# Side-chain replacements in a nanobody against LexA

The target was the bacterial SOS-response repressor and protease LexA.

Target sequence: MLALSIVLKENRTNSNLSQEELAYRSNLDRIYISLLERGKRKPTLHALFSISSGLEIKTSDLIKQIESLL

Starting nanobody, numbered sequentially: QLQLVESGGGLVQPGGSLRLSCEASGFTFSGYNMYWYRQAPGKQRELVAFIFSSGSADYADSVKGRFTISRDNAKNTVYLQMNSLRPEDTAIYYCVTAEFTRSGAALYWGKGTPVTVSS

This is the structural model for those sequences.
Amino acid sequence: MLALSIVLKENRTNSNLSQEELAYRSNLDRIYISLLERGKRKPTLHALFSISSGLEIKTSDLIKQIESLL
Amino acid sequence: QLQLVESGGGLVQPGGSLRLSCEASGFTFSGYNMYWYRQAPGKQRELVAFIFSSGSADYADSVKGRFTISRDNAKNTVYLQMNSLRPEDTAIYYCVTAEFTRSGAALYWGKGTPVTVSS
């Protein structure tokens, strides 16, 4: 899903986080974050909530951003 | 004011190539991600390619290996090289950028450039 890749990278970079830092904050693997940003992995619902928490944004706001690109 | 102006569309035979251009103004182009969307009659719009401000790019599966997006920040221009064109690539192609907010994104669309792939 291209839209998720775009939104994830946009939010991560705006927060001045590396992929490694976001992974740590989200309790996820850095490789998993990289795969999501490259569109090579479909996220689980759990991963979306974990990423939102790591970014310190509402999951609903992240999903609205994704929907804006569809 | 933000403007995106596409060019390069036209009629081409299957297997042919076209290069689309999009000239941007009214914003700091080098800091923005750029996108190509397309929309065929009666279909939902489709994001076909994007390029980050860093130059990193990706593509929809339907065009991967045939389309190449690139940017020239000195010319405030994004390009879409379309090779091995097929009738299903027929659409209006739109150059797009986005400004993200906390709860969404404002999309800024060009007027579109039509591409017809037909014998």
């Amino acid at each position: 899903m291209l839209a998720l890749s775009i939104v994830l990278k946009e939010n991560r970079t705006n927060s001045n986080l590396s992929q490694e830092e976001l992974a740590y904050r989200s309790n996820l693997d850095r490789i998993y974050i990289s795969l999501l940003e490259r569109g090579k992995r479909k996220p689980t619902l759990h991963a979306l909530f974990s990423i939102s928490s790591g970014l310190e944004i509402k999951t609903s706001d992240l999903i609205k951003q994704i929907e804006s690109l569809l | 004011q933000l403007q995106l102006v596409e060019s390069g569309g036209g009629l081409v035979q299957p297997g042919g190539s076209l290069r689309l251009s999009c000239e941007a103004s009214g914003f700091t182009f080098s800091g923005y991600n750029m996108y190509w969307y397309r929309q065929a009659p009666g279909k939902q719009r489709e994001l076909v390619a994007f390029i980050f401000s860093s130059g990193s790019a990706d593509y929809a599966d339907s065009v991967k290996g045939r389309f190449t997006i690139s940017r020239d920040n000195a010319k405030n221009t994004v390009y879409l090289q379309m090779n091995s064109l097929r009738p299903e690539d027929t659409a209006i192609y739109y150059c797009v950028t986005a400004e993200f907010t906390r709860s969404g994104a404002a999309l800024y669309w060009g007027k579109g450039t039509p591409v017809t792939v037909s014998s």

All structures and binding effects described here were predicted by a model, and experiments might show otherwise.

## Round 1: F52K and S103T

F52K replaced a CDR2 ring that lay against the target's Ile6 and Lys9, and S103T added a methyl group to a CDR3 serine resting on the target's Asp61 and Lys64. The variant scored below the starting design, which remained the current lead.

Lys52 lost the Ile6 contact and put its positive charge near that of Lys9, while Thr103 only grazed the serine's partners. Poorer packing at either site may have been responsible.

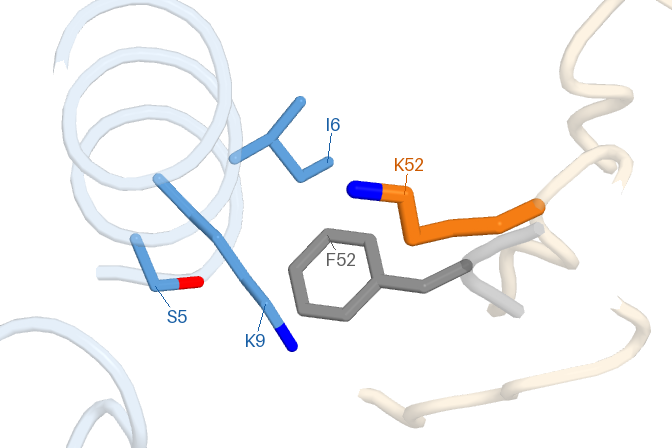
F52K beside Ser5, Ile6 and Lys9, with the old side chain gray, the new one orange and the target's residues blue. Each close-up shows one of several predicted models, with close polar atoms joined by dashes; the text follows the consensus of the predictions, so the two can differ.

## Round 2: F52M and S54I

Both replacements fell in CDR2, where Phe52 touched the target's Ile6 and Lys9, and Ser54 just reached Lys9. The pair scored about level with the current lead and was not kept.

Met52 retained only the Lys9 contact, and Ile54 found no steady partner. A flexible nonpolar chain apparently served about as well as the ring.

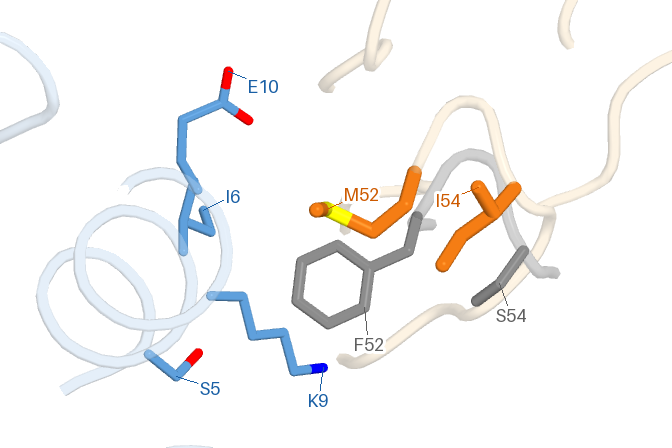
F52M and S54I near the target's Ile6, Lys9 and Glu10.

## Round 3: F50Y and L107F

F50Y added a hydroxyl to a CDR2 ring seated on the target's Leu2 and Ile6. L107F enlarged a CDR3 residue that brushed the target's Ser68 and Leu69. This design came out far behind the current lead in the prediction.

The nanobody could no longer be placed reliably on LexA. A hydroxyl against nonpolar side chains or extra bulk at position 107 could have been costly, but there were no trustworthy contacts to distinguish these ideas.

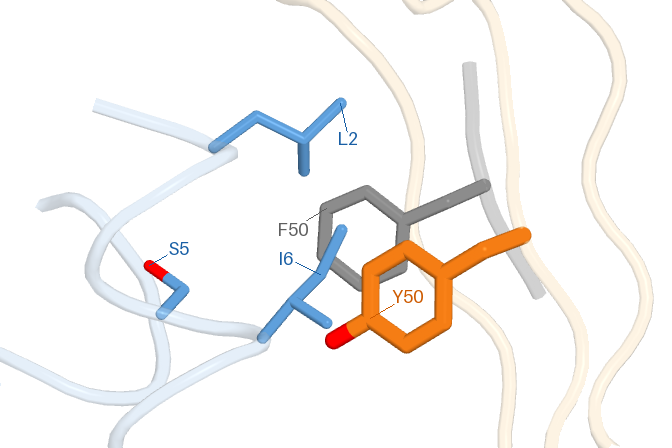
F50Y with the target's Leu2, Ser5 and Ile6.

## Round 4: N33Y and S103Y

Tyrosine replaced both Asn33 in CDR1, which lightly touched the target's Glu10, and Ser103 in CDR3, which sat against the target's Asp61 and Lys64. The result was expected to be a much weaker binder than the current lead.

No dependable binding geometry emerged. One or both sites may have lacked room for a large ring.

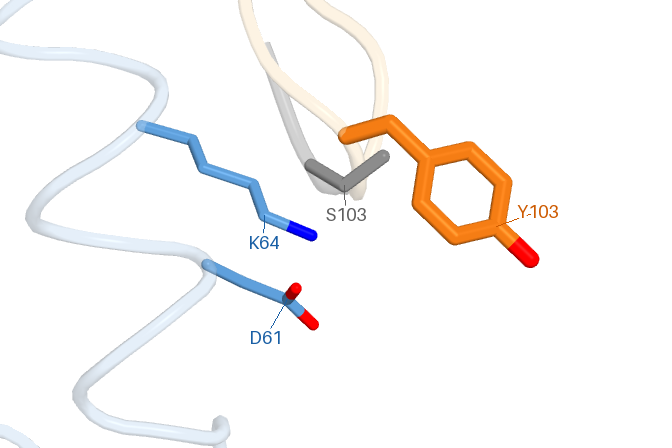
S103Y beside the target's Asp61 and Lys64.

## Round 5: Y35Q and G104T

Y35Q removed a CDR1 ring that leaned on the target's Ile6. G104T gave a side chain to a CDR3 glycine skimming the target's Lys64, Gln65 and Ser68. Together they scored far below the current lead.

Thr104 formed a hydrogen bond to Ser68, but Gln35 merely grazed the target's Leu69, and the binder's Phe50 came off the target's Leu2. Lost hydrophobic packing probably outweighed the new polar contact.

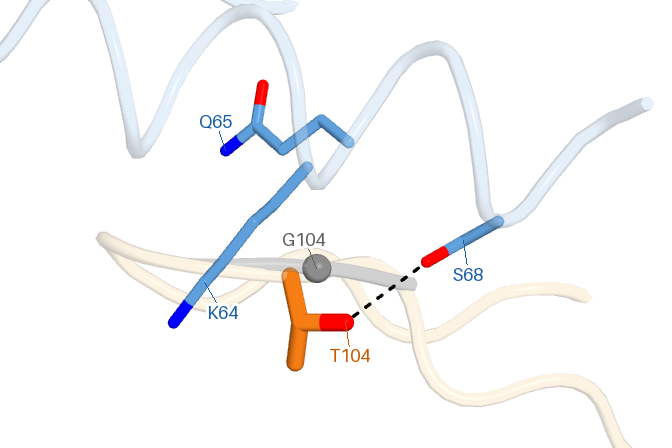
G104T with the target's Lys64, Gln65 and Ser68.

## Round 6: D58N and G104N

D58N neutralized a CDR2 aspartate lying against the target's Leu2, while G104N replaced the glycine near the target's Lys64, Gln65 and Ser68. The prediction was essentially unchanged, and the current lead stayed.

Asn58 kept the Leu2 contact and hydrogen-bonded to the backbone of the target's Arg38. Asn104 bonded to Ser68, and the binder's Ala105 reached the target's Leu69. Hydrogen bonds at a surface replace bonds to water, which may explain why these brought no net gain.

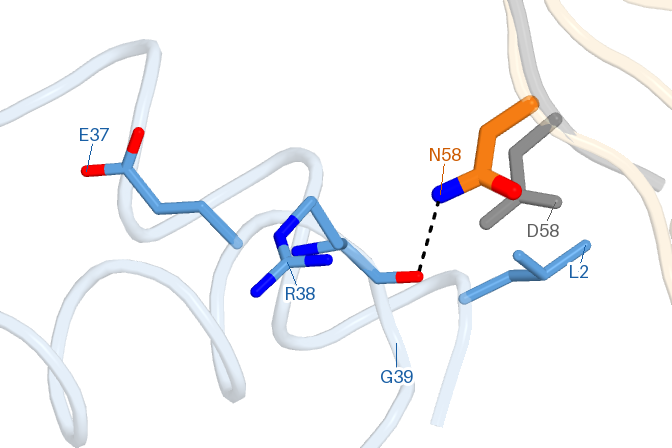
D58N among the target's Leu2, Glu37, Arg38 and Gly39.

## Round 7: A98G and L107E

In CDR3, A98G trimmed a residue with no lasting target contact, and L107E put a charge where leucine brushed the target's Ser68 and Leu69. The variant fell far behind the current lead in the prediction.

Its position on LexA was too uncertain for contacts to be read. Since neither original residue touched the target much, their value may have lain in supporting the loop, which glycine could loosen and glutamate could deprive of nonpolar packing.

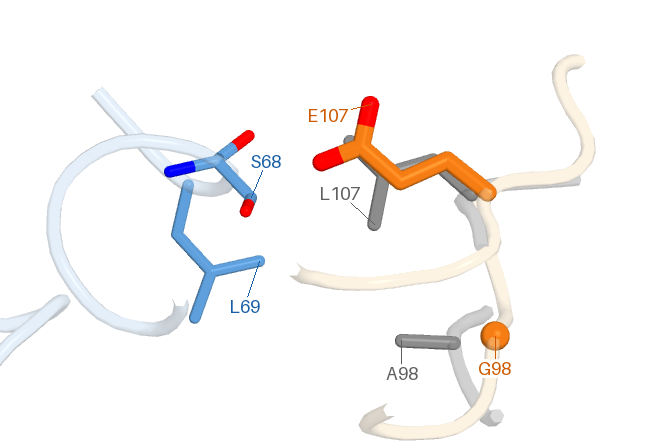
L107E and A98G with the target's Ser68 and Leu69.

## Round 8: F50S and S56R

F50S removed the CDR2 ring covering the target's Leu2 and Ile6, and S56R lengthened a residue of the same loop that just reached the target's Lys9. A weaker binder than the current lead was predicted.

The nanobody shifted, leaving Ser50 in faint contact with Lys9 and Arg56 without a steady partner. Its Asn33 and Tyr35 gained hydrogen bonds to the target's Thr13 and Glu10, respectively. However, its framework lost packing on Leu2 and hydrogen bonds to the target backbone at Leu69 and Leu70. The Phe50 ring may have helped hold the original orientation.

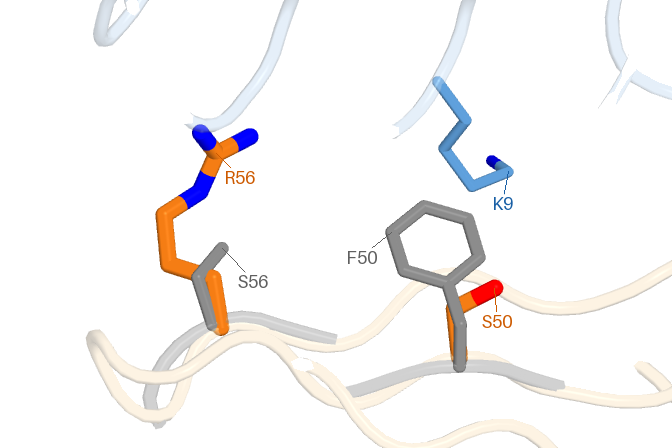
F50S and S56R near the target's Lys9, with the old binder laid onto the new pose.

## Round 9: R102A and G104N

R102A shortened a CDR3 residue whose backbone hydrogen-bonded to the target's Gln65. G104N again replaced the glycine skimming the target's Lys64, Gln65 and Ser68. The design scored on a par with the current lead and was set aside.

Ala102 preserved the backbone bond, which evidently did not need the arginine side chain. As in round 6, Asn104 bonded to Ser68 and the binder's Ala105 met the target's Leu69 without apparent benefit.

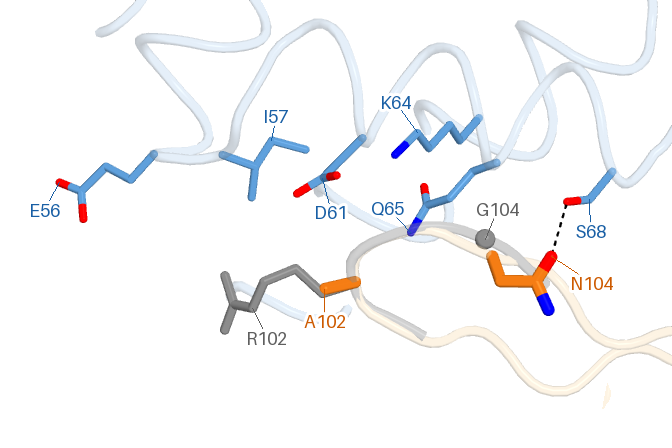
R102A and G104N along the target's Asp61, Lys64, Gln65 and Ser68.

## Round 10: D58N and L107I

D58N, at the contact with the target's Leu2, was now paired with L107I, at the light contact with the target's Ser68 and Leu69. This combination scored below the current lead.

Asn58 lay against the target's Leu2 and Arg38 and bonded to its Glu37 backbone, while Ile107 touched as lightly as leucine had. These contacts did not explain the decline. Because D58N had been tolerated in round 6, the likelier cause was isoleucine, whose branch close to the backbone may have fitted CDR3 poorly.

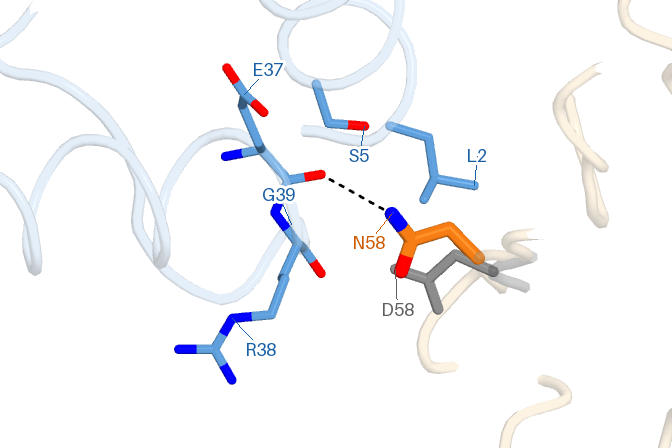
D58N beside the target's Leu2, Glu37 and Arg38.

## Round 11: A105V and A106E

Adjacent CDR3 alanines were replaced: Ala105, whose backbone hydrogen-bonded to the target's Ser68, and Ala106, which had no steady partner. The variant came out even with the current lead in the prediction and was not retained.

Val105 settled against the target's Gln65 and Ser68 without the backbone bond, and Glu106 made no lasting contact. The binder's Phe100 also came off the target's Leu69, so gains and losses may have cancelled.

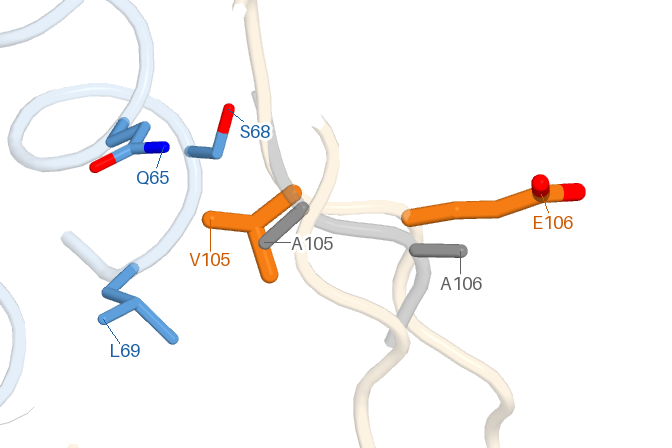
A105V and A106E with the target's Gln65, Ser68 and Leu69.

## Round 12: D58L and A105V

D58L put a nonpolar chain in place of the aspartate on the target's Leu2, and A105V again enlarged the alanine bonded through its backbone to the target's Ser68. The design scored above the current lead and took its place, carrying both replacements forward.

Leu58 lay against the target's Leu2 and Arg38. Val105 contacted the target's Gln65, Ser68 and Leu69, this time keeping the backbone bond. Elsewhere in the binder, Tyr35 gained a contact with Leu69, while Phe50, Phe52 and Phe100 lost theirs with the target's Leu2, Ile6 and Leu69, respectively. Leucine plausibly suited Leu2 and the hydrocarbon stem of Arg38 better than a carboxylate did, although valine may have shared the credit.

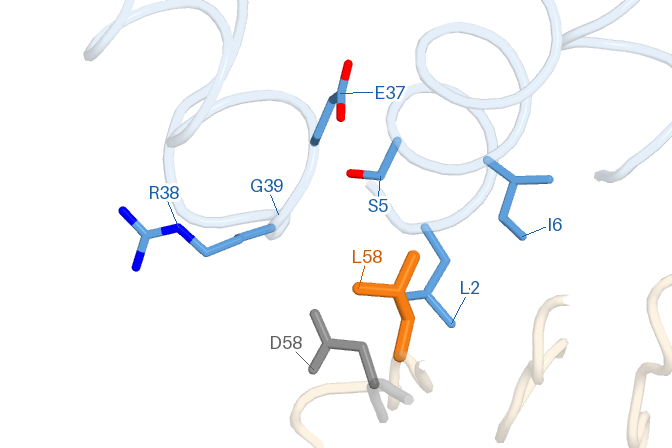
D58L among the target's Leu2, Ile6, Glu37 and Arg38.

## Round 13: V105I and L107D

V105I extended the new valine resting on the target's Gln65, Ser68 and Leu69, and L107D introduced an acid where leucine grazed the latter two. The variant was expected to bind far more weakly than the current lead.

The model found no reliable arrangement for the complex. Crowding by Ile105 was possible, but every design that replaced Leu107 had fallen behind, again suggesting a structural role for that leucine.

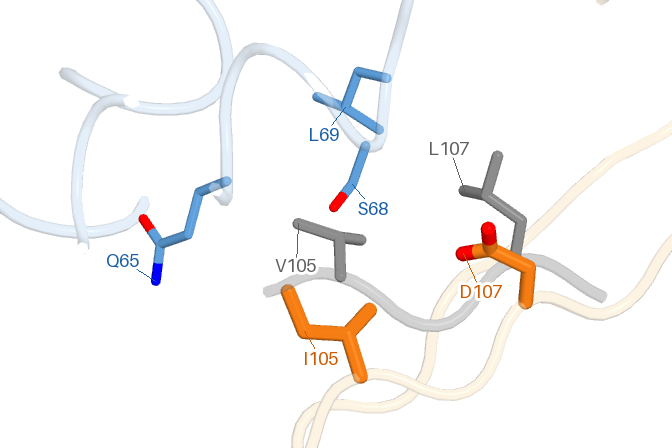
V105I and L107D near the target's Gln65, Ser68 and Leu69, with the variant laid onto the earlier design's pose.

## Round 14: F52R and T101L

F52R replaced the CDR2 ring that now rested only on the target's Lys9. T101L changed a CDR3 residue whose backbone bonded to the target's Gln65. The pair came out ahead in the prediction, and this design became the current lead.

Arg52 lay along Lys9 despite their like charges, and Leu101 kept the backbone bond. The binder's Ser103 gained a hydrogen bond to the target's Asp61, which in this design also formed a salt bridge with the binder's Arg102. Unlike lysine in round 1, arginine preserved packing on Lys9, perhaps helped by its flat, diffusely charged end. The gain could equally have come from Leu101 adjusting CDR3.

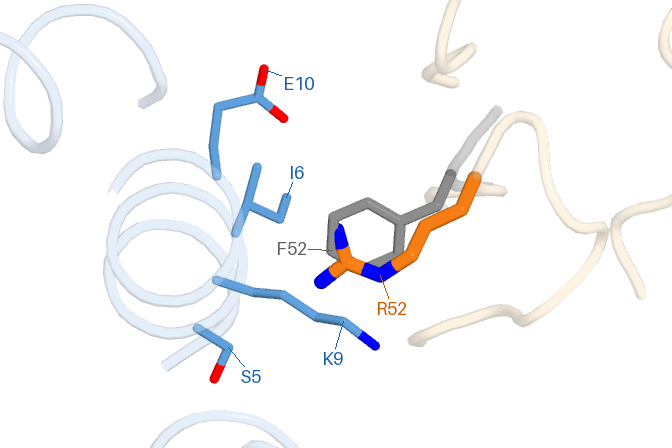
F52R beside the target's Ile6, Lys9 and Glu10.

## Round 15: F100W and R102K

In CDR3, F100W enlarged the ring lying on the target's Val7, Glu10 and Gln65, and R102K replaced the arginine paired with the target's Asp61. The result scored below the current lead.

Trp100 additionally reached the target's Ile6 and Leu69, but the binder's Tyr35 lost its hold on Ile6. Lys102 made a backbone hydrogen bond to Gln65 and no salt bridge. Either the larger ring or the missing ion pair could have accounted for the drop.

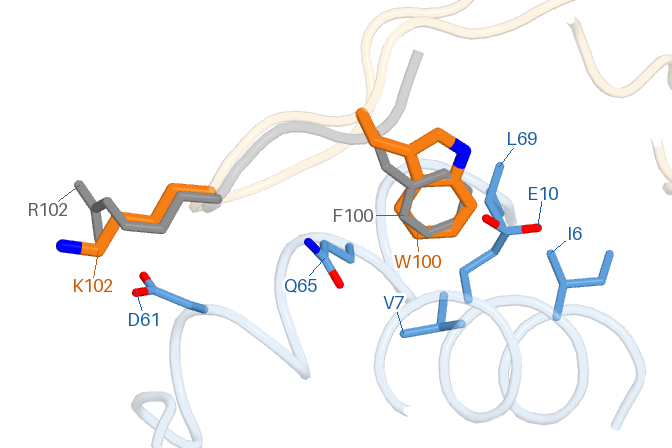
F100W and R102K with the target's Ile6, Val7, Glu10, Asp61, Gln65 and Leu69.

## Round 16: S56D and F100W

S56D placed an acid at a CDR2 position that had no steady target contact, and F100W again replaced the ring on the target's Val7, Glu10 and Gln65. This design was expected to be a weaker binder than the current lead.

Asp56 formed a salt bridge with the target's Lys9, and Trp100 again spread onto the target's Ile6 and Leu69. The contacts offered no explanation, although the recurrence of tryptophan made it a suspect.

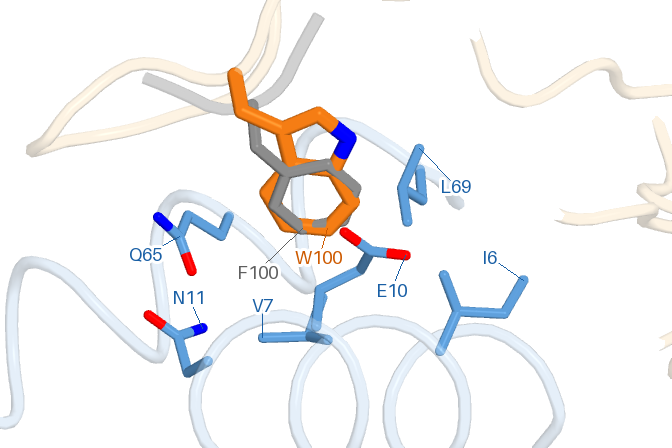
F100W amid the target's Ile6, Val7, Glu10, Gln65 and Leu69.

## Round 17: F100W and G104S

F100W, at the contact with the target's Val7, Glu10 and Gln65, was combined with G104S, where glycine skimmed the target's Asp61, Lys64, Gln65 and Ser68. The prediction put the variant behind the current lead.

Trp100 made the same broadened contacts, Ser104 only brushed Gln65 and Ser68, and the binder's Ser103 lost its hydrogen bond to Asp61. F100W was never tested alone, but its decline with three different partners suggested that the larger ring touched more while fitting less well.

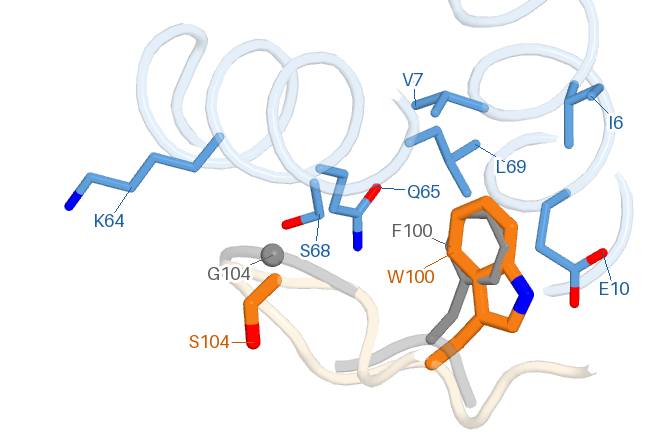
F100W and G104S near the target's Val7, Glu10, Gln65 and Ser68.

## The final design and what the predictions favored

The best design came from round 14 and carried F52R, D58L, T101L and A105V. It scored far above the starting nanobody, and its interface was modelled with confidence.

Final sequence: QLQLVESGGGLVQPGGSLRLSCEASGFTFSGYNMYWYRQAPGKQRELVAFIRSSGSALYADSVKGRFTISRDNAKNTVYLQMNSLRPEDTAIYYCVTAEFLRSGVALYWGKGTPVTVSS

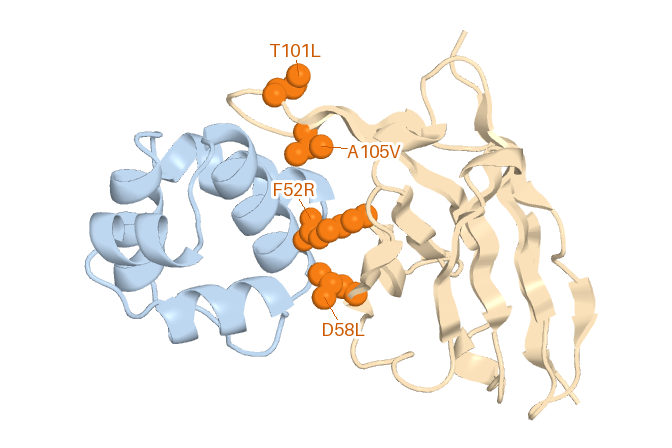
The whole final complex, with the target pale blue, the binder pale orange and the side chains that differ from the start as orange spheres.

The predictions favored nonpolar cover for the target's helical residues Leu2, Ile6, Val7 and Leu69. The binder supplied it with rings at Tyr35, Phe50 and Phe100 and aliphatic chains at Leu47, Leu58 and Val105. Its framework residues Tyr37 and Arg45 hydrogen-bonded to the target's C-terminal backbone, although they, like Leu47, were never varied.

Around this core, the favored binder had a long side chain at position 52 that could lie along the target's Lys9. Its Leu101 and Val105 backbones bonded to the target's Gln65 and Ser68, and its Arg102 and small, polar Ser103 engaged the target's Asp61.

The predictions disfavored designs that replaced the binder's Tyr35, Phe50 or Leu107, even though that leucine scarcely touched LexA, and designs that enlarged its Phe100 or Ser103. New polar bonds from binder positions 56, 58 and 104 never accompanied a gain. Because all replacements came in pairs, these preferences remained inferences, but together they favored well-fitted nonpolar packing and a supported CDR3 over simply adding contacts.